User: The target is the bacterial PTS ascorbate transporter subunit IIB.

Target sequence: MKITVVCGNGLGTSLMMEMSIKSILKDLSVSADVDHVDLGSAKGTPSDIYVGTKDIAEQLAAQSVAGKIVALENMIDKKAMRERLSVVLTELGAL

Starting minibinder: SRAFERFFRRVFEAVDDRLGEDNPAWRRFLRIAAEGSDRTRDRARRAVRALRRVLERRGLRRQVRVLDEVLN

The predicted pose of the binder on its target:
């Protein structure tokens, strides 16, 4: 399973998402490769899940990427991030 | 920068799940890291010193040593 964080602005936001997602996956015992790419590279990077801010998620939807698209807005609320990510992981059968 | 990225990863790995997500010092570090620029370096280092004090009070000596290395 591959999860790709899509960067729009601010390296800190992308790094925060990546590290928080890795921590959540460890807590859930889900194995996945997590990495980050620029928005311009997202369509060329096949993934099961794409993660970004709301604006990035809208742009990904417009690109018709094949993976699930998840918007994560509150980077410091790990509980909210886990809840949203758990829904998508369940839809994909990884939970 | 890559130096800030290594700094952030090292602190995150040491402190994540140690203090709880509501801990004020942890939340402050995460907010500063989300800004993610070289301008925030001094603020981030001050936040790490605050984290160090909390870890020390809780007896988390390994984590304190990691933060000392990062601050050095």
């Amino acid at each position: 399973m591959k999860i790709t964080v899509v960067c729009g602005n601010g390296l800190g936001t992308s790094l925060m998402m990546e590290m928080s997602i890795k921590s959540i996956l460890k807590d859930l015992s889900v194995s996945a490769d997590v990495d980050h790419v620029d928005l311009g590279s997202a369509k060329g990077t096949p993934s099961d899940i794409y993660v970004g801010t709301k604006d990035i998620a809208e742009q990904l939807a417009a690109q018709s990427v094949a993976g699930k698209i998840v918007a994560l807005e509150n980077m410091i609320d790990k509980k909210a991030m886990r809840e949203r990510l758990s829904v998508v992981l369940t839809e994909l059968g990884a939970l | 920068s890559r130096a800030f990225e290594r700094f952030f990863r090292r602190v995150f790995e040491a402190v994540d799940d140690r203090l709880g997500e509501d801990n004020p010092a942890w939340r402050r570090f995460l907010r500063i890291a989300a800004e993610g620029s070289d301008r925030t370096r001094d603020r981030a280092r001050r936040a790490v010193r605050a984290l160090r004090r909390v870890l020390e009070r809780r007896g988390l000596r390994r984590q304190v040593r990691v933060l000392d290395e990062v601050l050095n």

Reply: All structures here are computed, and each effect on binding is a call from how a prediction scores the interface, not a measurement.

User: What does L30->K, in the binder's second helix, do in the first round?

Reply: It is predicted to improve binding and gives the new running best. Leucine rests against target M16 and I76; lysine keeps both contacts and adds a hydrogen bond to the I76 backbone. Its carbon stem and polar tip may suit this spot, although binder E21 and R27 lose some contacts.

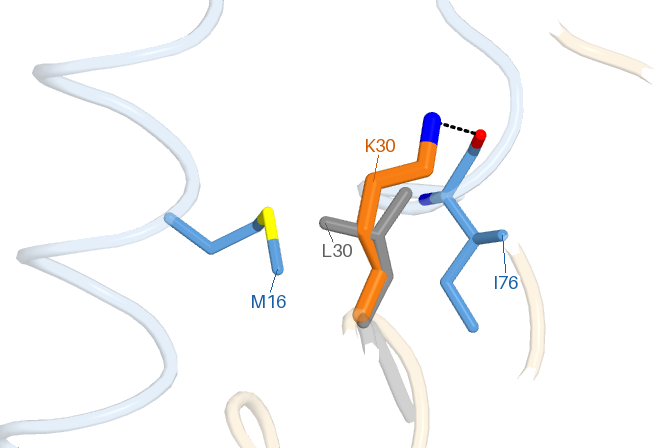
L30->K beside target M16 and I76, with the old side chain gray, the new one orange and target residues blue. Each close-up shows one of several predicted models, with close polar atoms joined by dashes; the text goes by what most predictions agree on, which may be fewer bonds.

User: What about K30->G at the same position?

Reply: That scores far below the running best, so lysine stays. The variant cannot be placed reliably on the target. Glycine has no side chain to cover target M16 and I76, and its flexibility may also weaken the helix.

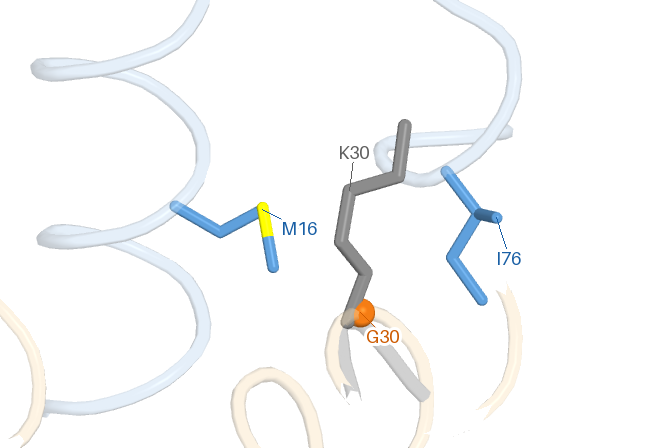
K30->G, overlaid on the earlier design's pose, with target M16 and I76.

User: And D16->A, in the binder's first helix?

Reply: It is predicted to impair binding and is dropped. Aspartate forms a hydrogen bond with target S23 and a salt bridge with target K78. Alanine can make neither, which probably explains the loss, though the variant's modelled placement is uncertain.

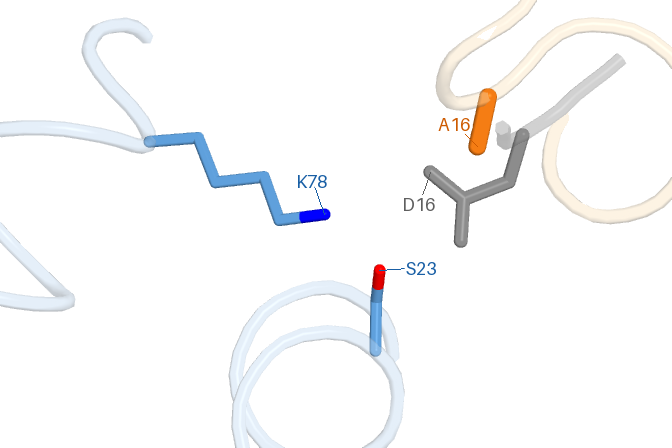
D16->A with target S23 and K78.

User: How does S1->F, at the binder's N-terminus, fare?

Reply: It is inferior by the score, so serine remains. Serine only grazes target L11, whereas phenylalanine lies against it. Elsewhere, binder F12 gains target S23 and binder E13 loses target M19. A hydrophobic contact from a presumably mobile chain end may be worth little.

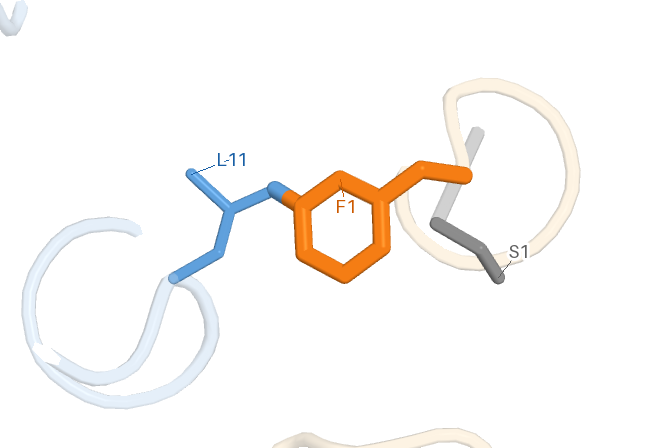
S1->F with target L11.

User: What happens with F12->Y in the first helix?

Reply: It scores about level with the running best and is not adopted. Phenylalanine touches target M16 and M19; tyrosine keeps M19, gives up M16 and hydrogen-bonds to target S20. The polar gain may roughly offset the lost packing.

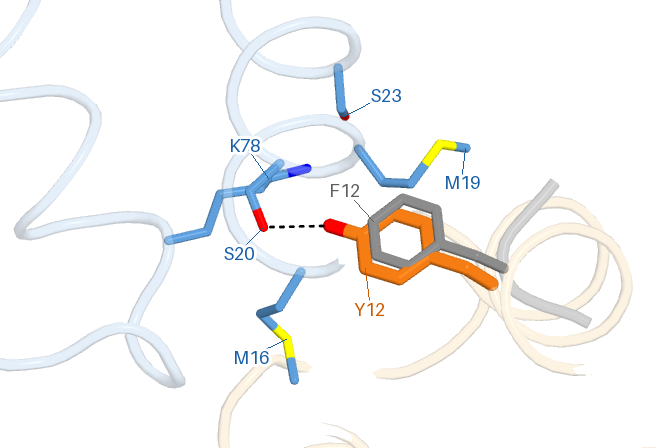
F12->Y with target M16, M19, S20, S23 and K78.

User: And reversing a charge in the binder's loop, with E21->R?

Reply: The variant scores below the running best, and glutamate is retained. Glutamate lies against target K78, while arginine sits against target K79, bringing two positive charges together. Repulsion from this lysine pair is a plausible cause.

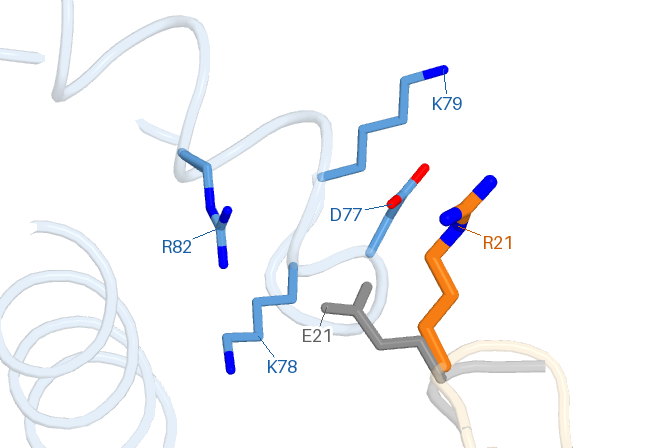
E21->R with target D77, K78, K79 and R82.

User: What does the round with A34->L, in the second helix, show?

Reply: Leucine is superior by the score and joins K30 in the running best. Alanine makes a backbone hydrogen bond to target T13. Leucine reaches across target T13, M16, M75 and I76, and binder R27 regains its contact with I76. The larger side chain appears to fill a mostly hydrophobic patch that alanine leaves open.

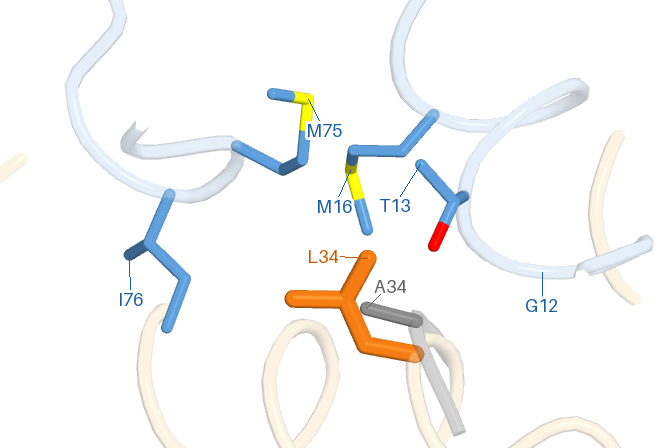
A34->L with target G12, T13, M16, M75 and I76.

User: With that in place, what does the reversal K30->L do?

Reply: It is predicted to impair binding greatly, so lysine is kept. Both residues touch target M16 and I76, and lysine's earlier hydrogen bond is absent from the running best, so local contacts do not explain the gap. The effect may be indirect: binder L34 loses target T13, and target L15 exchanges its contact with binder F4 for one with binder R9.

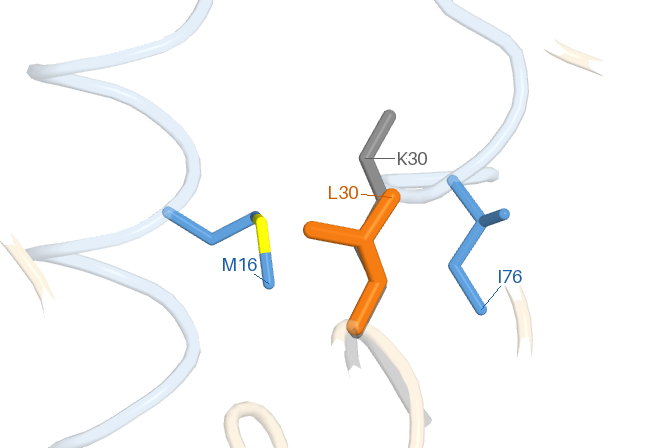
K30->L with target M16 and I76.

User: How about F8->Y in the first helix?

Reply: It scores far below the running best and is discarded. Phenylalanine spans target L15, M16 and M19, but tyrosine holds only L15, which again trades binder F4 for R9. The added hydroxyl probably fits poorly on this nonpolar surface, where it would shed water without gaining a partner.

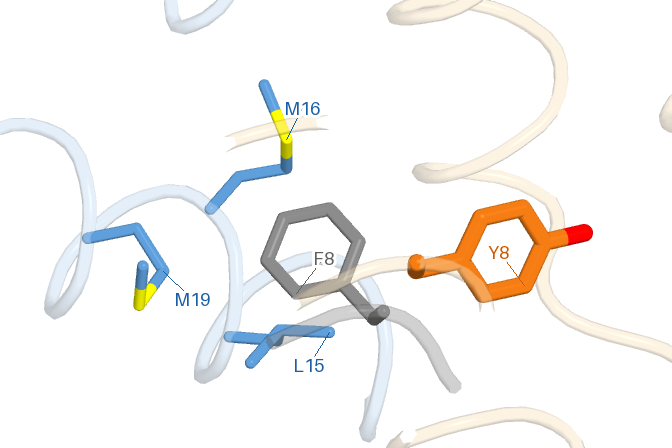
F8->Y with target L15, M16 and M19.

User: What comes of A33->E in the second helix?

Reply: By the score it is inferior, and the running best stands. Alanine just brushes target G12 and M16, while glutamate presses against target L15 and M16. Here too, binder R9 gains L15 as binder F4 loses it. Placing a charge against hydrophobic side chains likely costs more than the extra contact returns.

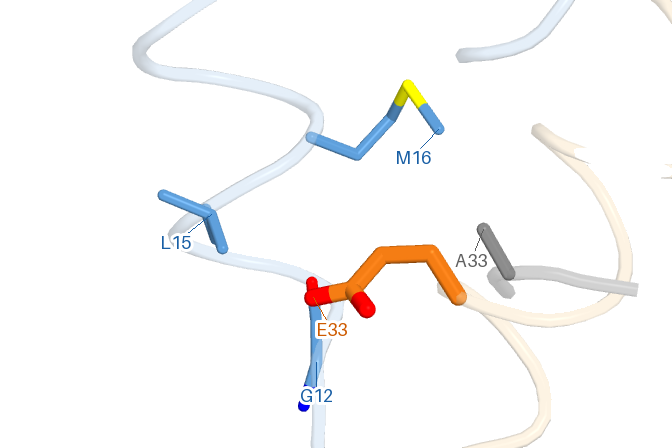
A33->E with target G12, L15 and M16.

User: And E5->L in the first helix?

Reply: This change is predicted to impair binding and is left out. Either residue contacts target L15, but with leucine, binder F4 loses that same partner and binder F8 loses target M19. Leucine seems to unsettle its neighbours without reaching anything new.

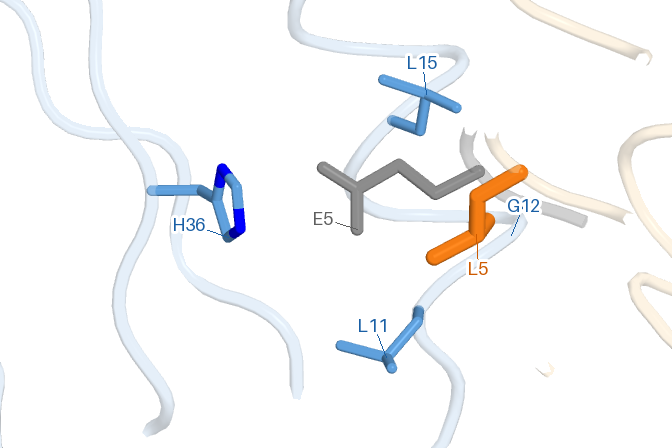
E5->L with target L11, G12, L15 and H36.

User: Back at binder position 33, what does A33->V do?

Reply: It scores above the running best and is carried forward with K30 and L34. Valine turns alanine's glancing touch on target G12 and M16 into closer packing, although the salt bridge from binder D17 to target K78 disappears. Taken with the glutamate result, this suggests room for a little more bulk, provided it is nonpolar.

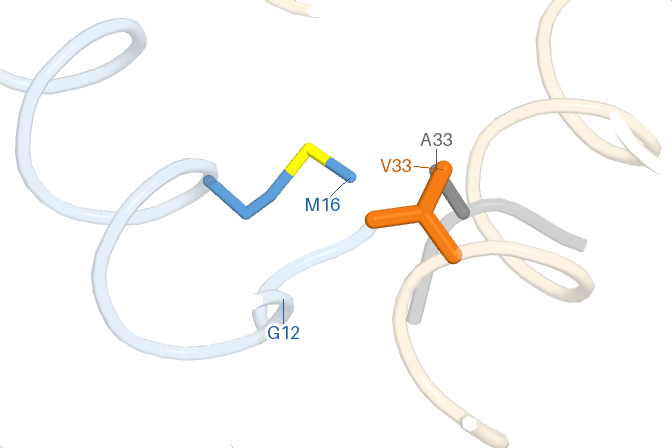
A33->V with target G12 and M16.

User: How does E5->F compare?

Reply: It scores below the running best, so glutamate stays. The ring keeps target L15 and adds target L11, so the contacts alone do not account for the drop. Since leucine also loses here, the position may be exposed enough to prefer a polar or charged residue.

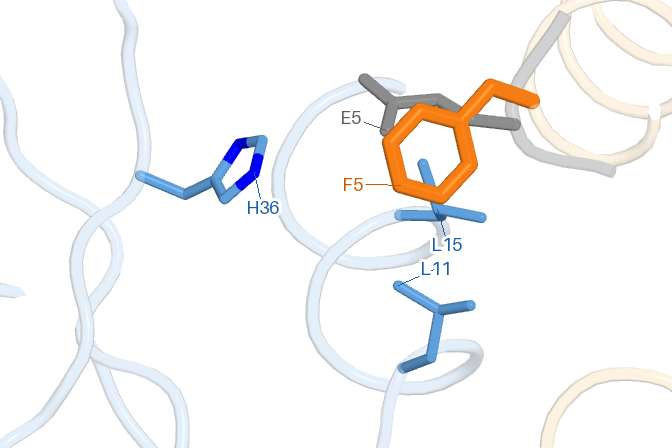
E5->F with target L11, L15 and H36.

User: What about R31->W in the second helix?

Reply: Predicted binding is essentially unchanged, and arginine remains. Both side chains lean on target I76. With tryptophan, binder D17 recovers its salt bridge to target K78 and binder K30 its hydrogen bond to the I76 backbone, yet these bring no clear net benefit.

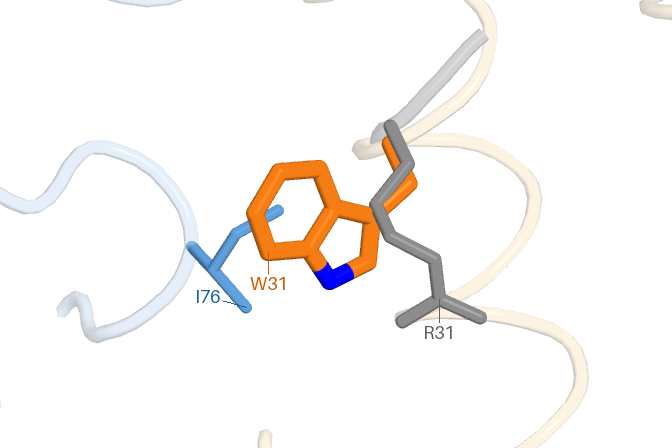
R31->W with target I76.

User: What is the result for F8->V?

Reply: It is far inferior by the score, and phenylalanine is retained. Of target L15, M16 and M19, valine reaches only L15. The losses also spread: binder F4 leaves target L15, binder E13 leaves target M19, and binder D16 loses its salt bridge to target K78. Valine is presumably too short to replace a ring that helps seat the whole helix.

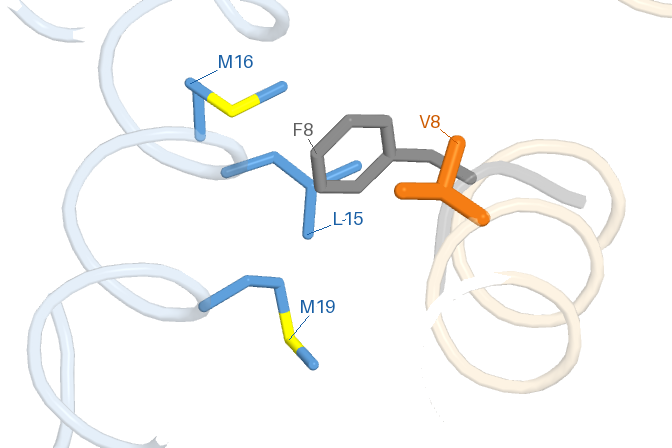
F8->V with target L15, M16 and M19.

User: And R27->E in the second helix?

Reply: The two designs score about the same, so the running best is unchanged. Glutamate touches target I76 as arginine does, suggesting that charge matters little for this contact. Binder E21 gains a salt bridge to target R82 and moves clear of the like-charged target D77, but loses its hydrogen bond to the backbone of target K79.

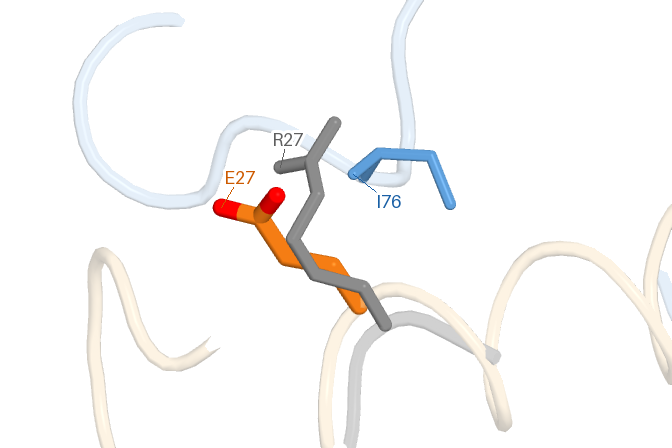
R27->E with target I76.

User: Which design is best overall?

Reply: The one combining L30->K, A33->V and A34->L. It scores far above the starting design, and its interface is predicted with confidence.

Final sequence: SRAFERFFRRVFEAVDDRLGEDNPAWRRFKRIVLEGSDRTRDRARRAVRALRRVLERRGLRRQVRVLDEVLN

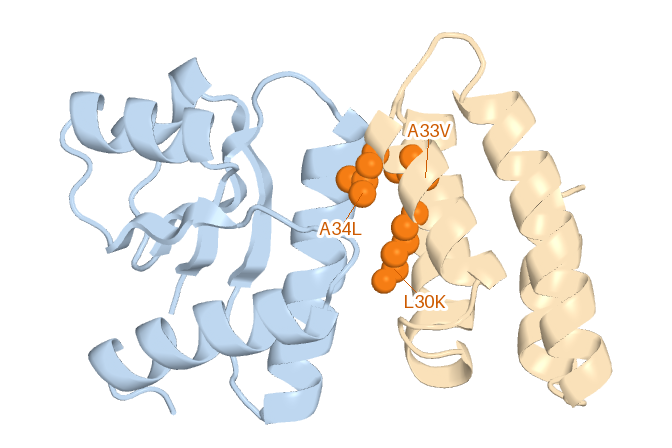
The whole final complex, with the target pale blue, the binder pale orange and side chains that differ from the start as orange spheres.

User: What does this target want from a binder?

Reply: The predictions favor well-fitted nonpolar cover over target L15, M16, M19, M75 and I76. On the binder's first helix, that means phenylalanine at position 8, supported by either phenylalanine or tyrosine at 12. On the second, it means a compact valine at 33 and a longer leucine at 34. Lysine is preferred at binder position 30, though its hydrogen bond comes and goes and is unlikely to be the whole reason.

Around that core, the predictions favor keeping the binder's acidic residues: D16 facing target S23 and K78, E21 beside target K78 and K79, and E5 next to target L15. Binder positions 27 and 31, both against target I76, tolerate the replacements tried.

The choices to avoid in the binder, by these predictions, are a hydroxyl-bearing ring or a short side chain at 8, glycine or leucine at 30, a negative charge at 33, a positive charge at 21 and alanine at 16. Large hydrophobic residues at 1 and 5 also score lower, even when they touch more of the target.